# Editing a nanobody against an SHSP domain-containing protein

The target is an SHSP domain-containing protein from Candidatus Methanomassiliicoccus intestinalis: MMNEYEVDTVQEREQYKIQIKLPGVDAGDIALEATDAGFCISIGDNSQCFILSHSVDVDNSRAAFDGETLYLEMPIKFPIHGKRLNISSGCLDMGEGKHSCV

The starting binder is a nanobody, numbered sequentially along its chain: QVQLVESGGGLVQAGDSLRVSCAGSGFTDIIPFAGWFRQAPGKEREFVASINFAGRPFYADSVRGRFTISRDNAESMMYLQMNSLKPEDTAVYYCAALVENGGTYNDPDDYDYWGQGTQVTVSS

Folding the sequences together gives this model.
């Protein structure tokens, strides 16, 4: 399917940055809707939806339109970062009075 | 395996209401759109209604104001409430799922999964 809108999504460590090229579109015609799963953009009778791989914080998401490009920043609810886990010797407390020993 | 199963079709009189349902199974992710299409004898399959994952509905002009689409994501169900039915609404009604990002909600070629259809017949 050929999409008239050019959508560019960049995943950073703690947010998505999204750019949507909307040449010739009035700001008042743009409806942008989001859930923690992604976003939909609707212009007139056209609507396209994009599911994101990581859940987003809709309440802290921001959008701005400069007359040609819609910019969307959506923070990731559970940001991806790595850390080294400490390995203790002994048993883990599994709750309910259980202990797990490696 | 994704499956869509329609139910609730039947024979009704003009002016009656009817609700058709679509049960989905086998989906691993939230989908962009779920919708209804219909095909009358000798006609091409046409768009009826669709609903996006944020809950916004879209309707063909021929059914706007008479039909209501709704979706229950927790139960993987989609519904089409059809009011003020007319003989020209007679068709096989298909539910369908659009699973690809950026797809067009009213183009049947963009829908990836289809049910087997349920017959709705409206007599005058």
């Amino acid at each position: 399917m050929m999409n008239e809108y050019e959508v560019d999504t960049v995943q950073e460590r703690e947010q998505y940055k999204i750019q949507i090229k909307l040449p010739g579109v009035d700001a008042g015609d743009i409806a942008l809707e989001a859930t923690d799963a992604g976003f939909c953009i609707s212009i007139g009778d056209n609507s396209q939806c994009f599911i994101l791989s990581h859940s987003v914080d809709v309440d802290n998401s921001r959008a701005a339109f400069d007359g040609e490009t819609l910019y969307l920043e959506m923070p990731i609810k559970f940001p991806i970062h790595g850390k080294r886990l400490n390995i203790s010797s002994g048993c883990l407390d599994m709750g309910e009075g259980k202990h797990s020993c490696v | 395996q994704v499956q869509l199963v329609e139910s609730g079709g039947g024979l009704v009189q003009a002016g009656d209401s009817l609700r058709v349902s679509c049960a989905g199974s086998g989906f691993t992710d939230i989908i962009p759109f779920a919708g209804w299409f219909r095909q009358a004898p000798g006609k091409e399959r046409e768009f009826v209604a669709s609903i996006n994952f944020a809950g916004r509905p879209f309707y063909a002009d021929s059914v706007r104001g008479r039909f209501t689409i709704s979706r229950d994501n927790a139960e993987s169900m989609m519904y089409l409430q059809m009011n003020s039915l007319k003989p020209e609404d007679t068709a096989v009604y298909y539910c369908a799922a659009l699973v690809e990002n950026g797809g067009t909600y009213n183009d049947p070629d963009d829908y990836d999964y289809w049910g087997q259809g349920t017959q709705v017949t409206v007599s005058s």

All structures and effects described here are computed predictions about the binding interface, not measurements.

Step 1. Under R56Y, the predicted affinity of the binder moves sharply downward. In the starting design, Arg56 in the binder's CDR2 lies against the target's Glu33 and forms a salt bridge with it. With tyrosine here, the binder has no reliably modelled position on the target. Tyrosine can donate a hydrogen bond but carries no positive charge, so the lost charge pairing is the likely cause.

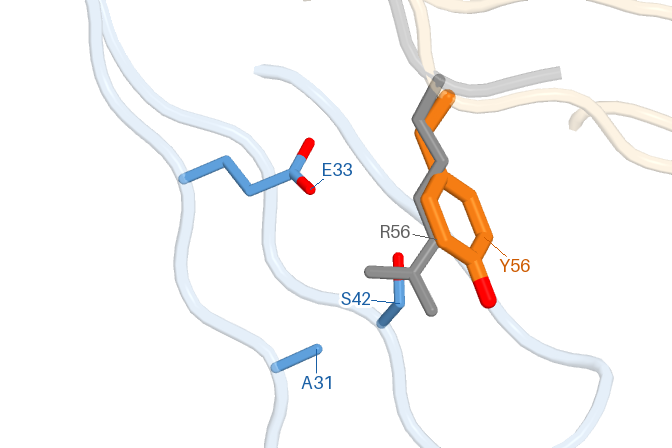
R56Y near the target's Ala31, Glu33 and Ser42, with the old side chain in gray, the new one in orange and target residues in blue. These views use one predicted model apiece and draw its polar contacts as dashes; the text follows the consensus of the predictions, so the two can differ.

Step 2. Introduced into the binder, F53W gives a predicted affinity that is badly compromised. Phe53, also in CDR2, nestles among the target's Thr35, Ala37, Gly38, Phe39, Cys40, Cys49 and Ile51, a broad and mostly nonpolar patch. The tryptophan variant cannot be placed with confidence. Its side chain is still aromatic, but the larger double ring may not fit a space that suits phenylalanine.

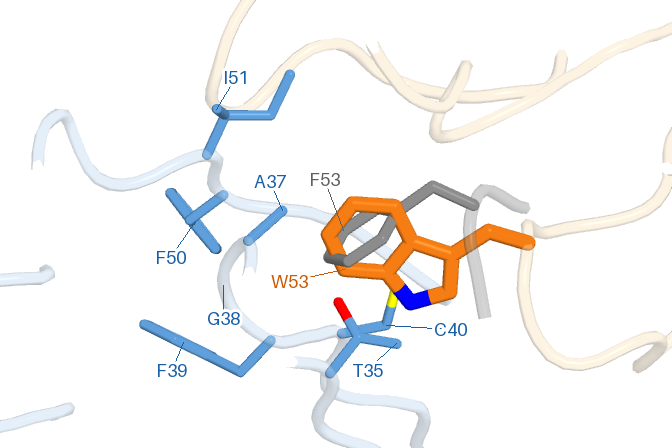
F53W among the target's Thr35, Ala37, Gly38, Phe39, Cys40, Phe50 and Ile51.

Step 3. In terms of predicted binding, R56S makes the binder far inferior to the running best, which is still the starting design. Serine is short and neutral, with neither the reach nor the charge that lets arginine pair with the target's Glu33, and no dependable complex emerges. Since a small replacement fares as poorly as a large one, crowding alone is an unlikely explanation.

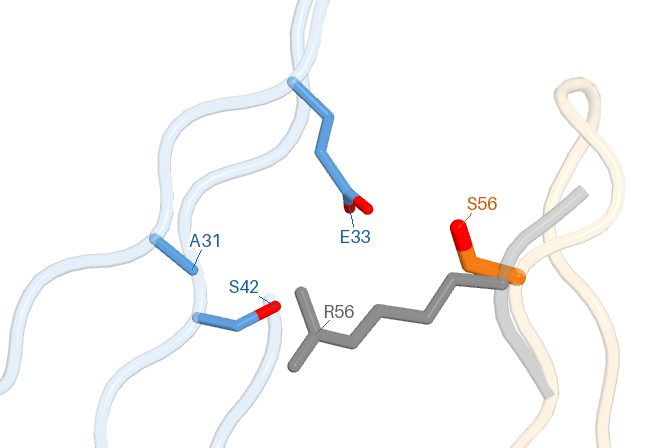
R56S laid onto the earlier design's pose, near the target's Ala31, Glu33 and Ser42.

Step 4. N52Y leaves the binder's predicted hold on the target much looser than that of the running best. Asn52 of CDR2 rests against the target's Cys40 and Cys49, right beside the binder's Phe53. With tyrosine in its place, the way the two proteins meet becomes uncertain. A plausible reading is that this central spot has room for a compact amide but not for a ring.

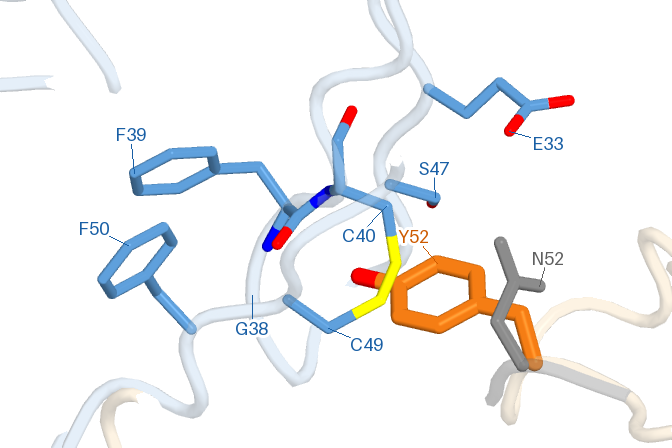
N52Y laid onto the earlier design's pose, with the target's Glu33, Cys40, Ser47 and Cys49 among the residues around it.

Step 5. Under P32R, the computed affinity falls steeply. Pro32 in the binder's CDR1 touches the target's Ile51, pairing two nonpolar side chains, whereas the arginine variant finds no convincing binding arrangement. The edit brings a long, charged group to a greasy surface and also removes proline's restraint on the loop backbone. Either change could be responsible.

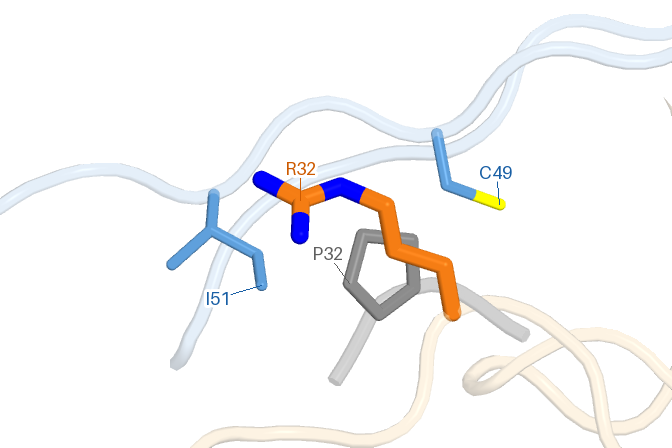
P32R beside the target's Cys49 and Ile51.

Step 6. With N101V, the binder's predicted affinity is compromised. Asn101 in CDR3 does two jobs, leaning on the target's Phe50 and hydrogen bonding to the backbone of its Ile51. Valine is similar in size, but its side chain cannot form hydrogen bonds, and the modelled complex is no longer trustworthy. This suggests that a polar group matters here, even among hydrophobic neighbours.

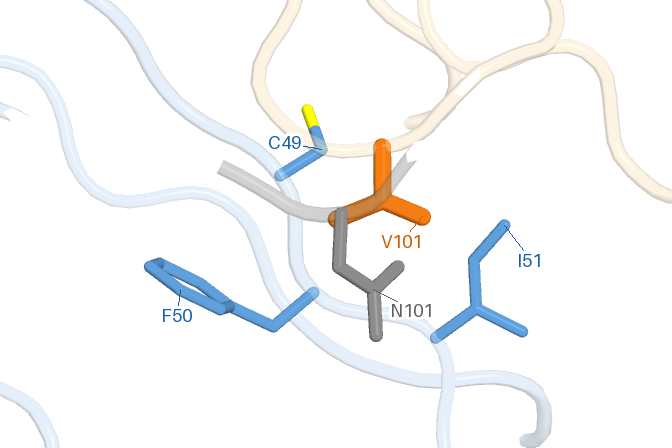
N101V next to the target's Cys49, Phe50 and Ile51.

Step 7. As a partner for the target, the G102L variant is predicted to be far inferior to the running best. The backbone of Gly102 in CDR3 hydrogen bonds to the target's Gln48 and to the backbone of its Cys49. With leucine, the binder's placement is unresolved. Glycine lets a chain approach closely and take shapes that other residues resist, and adding a side chain probably interferes with one or both.

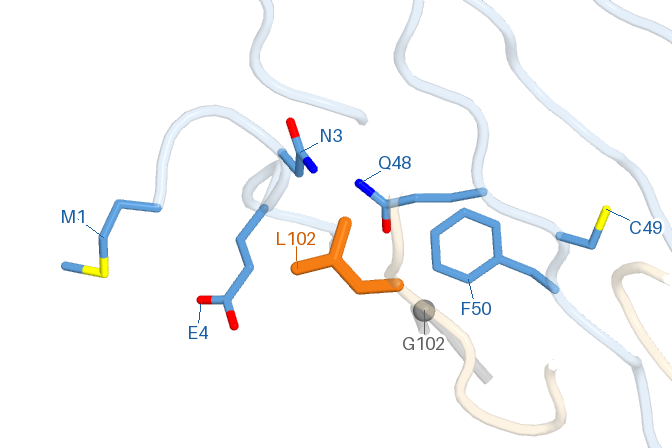
G102L with nearby target residues, including Glu4, Gln48, Cys49 and Phe50.

Step 8. Y105F leaves the modelled hold on the target about as it was, so the edit is not carried forward. Tyr105 in CDR3 lies across the target's Asp45, Asn46 and Ser47 and hydrogen bonds to the Asp45 backbone. Phenylalanine covers the same residues without that bond, while the binder's Ile30 picks up contact with the target's Ala37. The tyrosine hydroxyl seems to add little, or else the new contact offsets its loss.

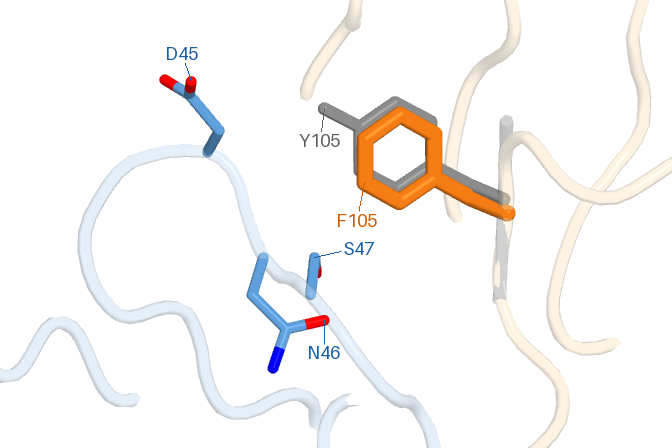
Y105F against the target's Asp45, Asn46 and Ser47.

Step 9. Under R56F, the predicted affinity drops a long way. Phenylalanine offers nothing to replace arginine's salt bridge with the target's Glu33, and again no credible complex is modelled. Tyrosine, serine and phenylalanine differ in size and polarity but are all uncharged, which points to the positive charge as what this binder position needs.

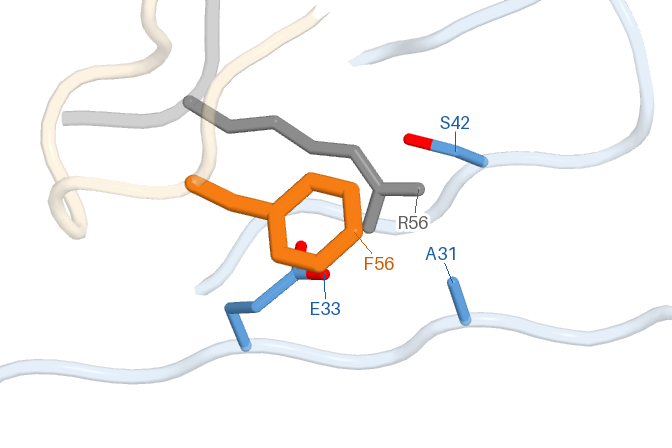
R56F near the target's Ala31, Glu33 and Ser42.

Step 10. Introducing F53M gives an expected affinity that is severely compromised. Methionine is hydrophobic and flexible, yet this variant does not settle into a well-defined complex. It may be unable to reproduce the flat face that the binder's Phe53 presents to the target around Gly38, Cys40 and Ile51. Taken with tryptophan, this suggests that the patch selects for shape as well as greasiness.

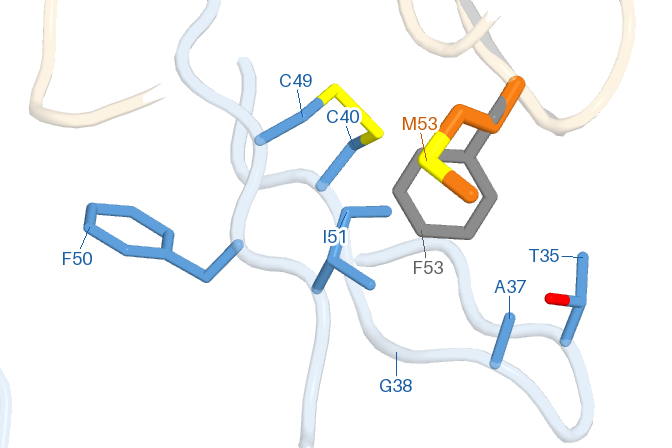
F53M laid onto the earlier design's pose, near target residues including Thr35, Gly38, Cys40, Cys49 and Ile51.

Step 11. In terms of predicted binding, D29G makes the binder superior to the running best, and the edit is kept. Neither aspartate nor glycine at this CDR1 position makes lasting contact with the target. The only contact change is elsewhere, where the binder's Tyr105 stops touching the target's Asn46, so the contacts do not explain the gain. Glycine might ease the loop's shape, or shedding a negative charge might help against an acidic target, but both ideas are conjecture.

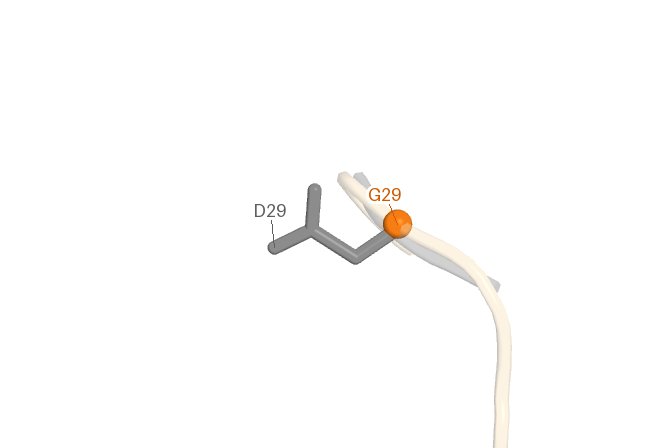
D29G, with no target residue close enough to be drawn.

Step 12. Y105N leaves the predicted hold on the target much tighter, and it joins D29G in the new running best. Before the edit, the binder's Tyr105 touches the target's Met2, Asp45 and Ser47 and hydrogen bonds to the Asp45 backbone. Asparagine gives up the packing on Met2 and Asp45 but keeps that bond and stays against Ser47. It also bonds to the Ser47 backbone through both its side chain and its own backbone. Elsewhere, the binder's Phe33 gains contact with the target's Gln48, its Phe58 reaches the target's Asp45, and its Asn52 hydrogen bonds to the target's Glu33. A short amide seems to suit this polar stretch better than either ring, perhaps by letting the binder sit closer.

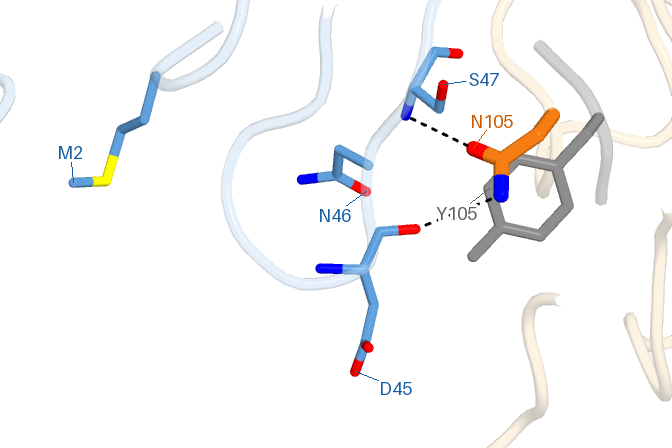
Y105N with the target's Met2, Asp45, Asn46 and Ser47.

Step 13. Under N101S, the computed affinity moves downward. Serine preserves the hydrogen bond from this CDR3 position to the backbone of the target's Ile51, but it no longer rests on the target's Phe50. The binder's Phe53 also loses touch with the target's Ala37. The hydrogen bond alone is apparently not enough, and asparagine's extra bulk probably earns its place.

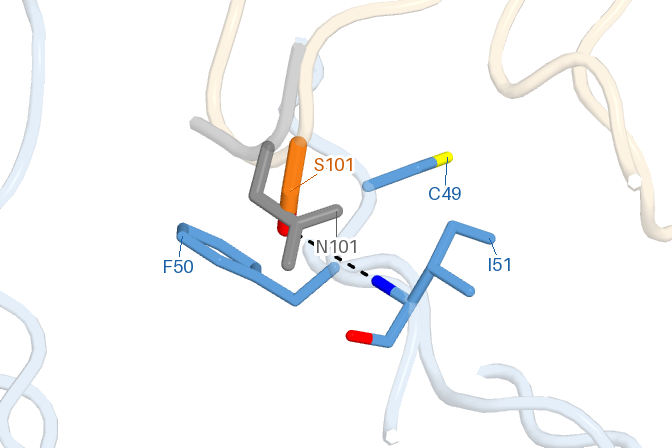
N101S next to the target's Cys49, Phe50 and Ile51.

Step 14. Placed in the binder, N101M gives a predicted affinity that is heavily compromised. Methionine makes the opposite trade to serine, lying against the target's Phe50 and Ile51 but forfeiting the hydrogen bond to the Ile51 backbone. An added contact between the binder's Asn105 and the target's Asn46 does not make up for it. The results for valine, serine and methionine together suggest that this position needs both packing and a polar partner for the target's backbone.

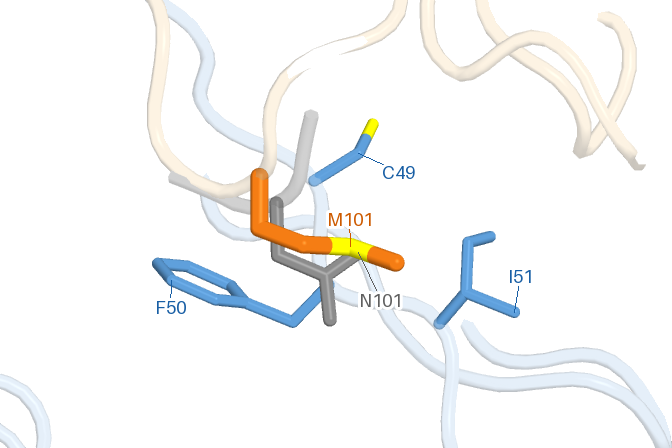
N101M beside the target's Cys49, Phe50 and Ile51.

Step 15. For binding the target, N105S is expected to make the binder inferior to the running best. Serine still touches the target's Ser47 and keeps the backbone-to-backbone hydrogen bond with it. What disappears are asparagine's side-chain bonds to the backbone of the target's Asp45 and Ser47. Smallness is therefore unlikely to be the whole benefit of Y105N, and the amide's reach and bonding appear to count too.

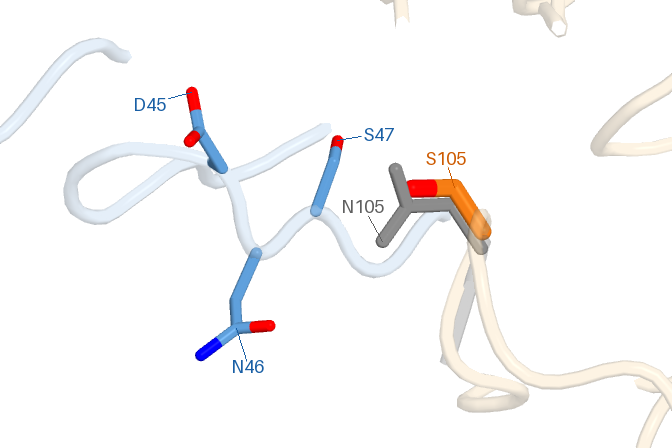
N105S near the target's Asp45, Asn46 and Ser47.

Step 16. G102F leaves the modelled grip on the target far looser than that of the running best. The new ring finds contacts with the target's Glu4 and Phe50, but the binder's backbone at this position loses its hydrogen bonds to Gln48 and Cys49. As with leucine, a bulky side chain probably keeps CDR3 from lying close along the target's strand, and the added packing is poor compensation.

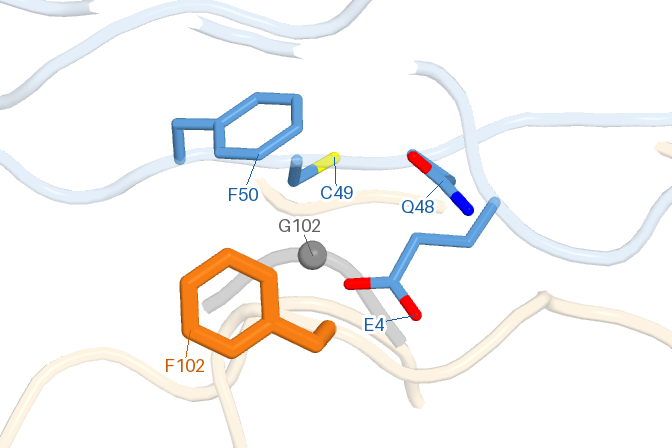
G102F with the target's Glu4, Gln48, Cys49 and Phe50.

Step 17. Under A54I, the predicted affinity moves upward, and the edit is kept. Ala54 in the binder's CDR2 only grazes the target's Thr35, whereas isoleucine spreads over Glu33, Ala34, Thr35 and Cys40. There are costs nearby: the binder's Asn52 loses its hydrogen bond to the target's Glu33, and its Phe53 loses contact with the target's Ala37. The binder's Arg56 also stops packing on Glu33, though their salt bridge survives. Covering this underused strand surface with a branched hydrophobic side chain seems to outweigh those losses.

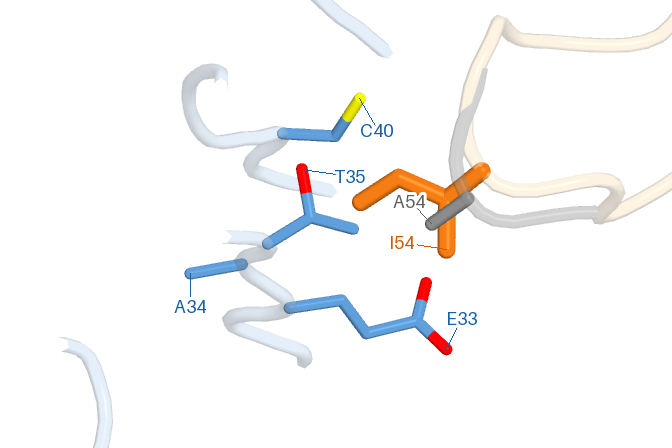
A54I against the target's Glu33, Ala34, Thr35 and Cys40.

The best design overall carries D29G/A54I/Y105N. It has a confidently modelled interface and is predicted to bind far better than the starting nanobody.

Its sequence is: QVQLVESGGGLVQAGDSLRVSCAGSGFTGIIPFAGWFRQAPGKEREFVASINFIGRPFYADSVRGRFTISRDNAESMMYLQMNSLKPEDTAVYYCAALVENGGTNNDPDDYDYWGQGTQVTVSS

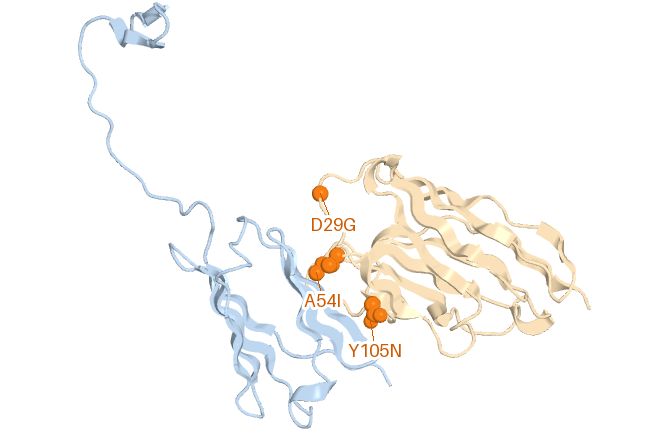
The whole final complex, with the target in pale blue, the binder in pale orange and the side chains that differ from the start as orange spheres.

So what does this target want from a binder? The predictions favor a close hydrophobic fit over its strands around Cys40, Cys49 and Ile51. On the binder, that means phenylalanine at 53, a branched nonpolar residue such as isoleucine at 54, and the compact Pro32 and Asn52 alongside. They also favor a positive charge at binder position 56, supplied here by arginine, to pair with the target's Glu33.

Along the target's stretch from Asp45 to Ile51, the predictions favor hydrogen bonds to the backbone. The binder's CDR3 provides them with asparagine at 101, glycine at 102 and asparagine at 105. Glycine is also preferred to aspartate at binder position 29, for reasons the contacts leave open. In the final model, the binder's Arg64 forms a salt bridge with the target's Asp45, while its Asp61 and Asp110 sit near the like charges of the target's Asp45 and Glu4, respectively. No step tests those pairings.

The changes to avoid in the binder, by these predictions, are added bulk at 32, 52 or 102, a differently shaped side chain at 53, a neutral residue at 56, and a shorter side chain at 101 or 105. Extra packing is a poor bargain at 101 and 102, where it comes at the price of hydrogen bonds to the target's strand.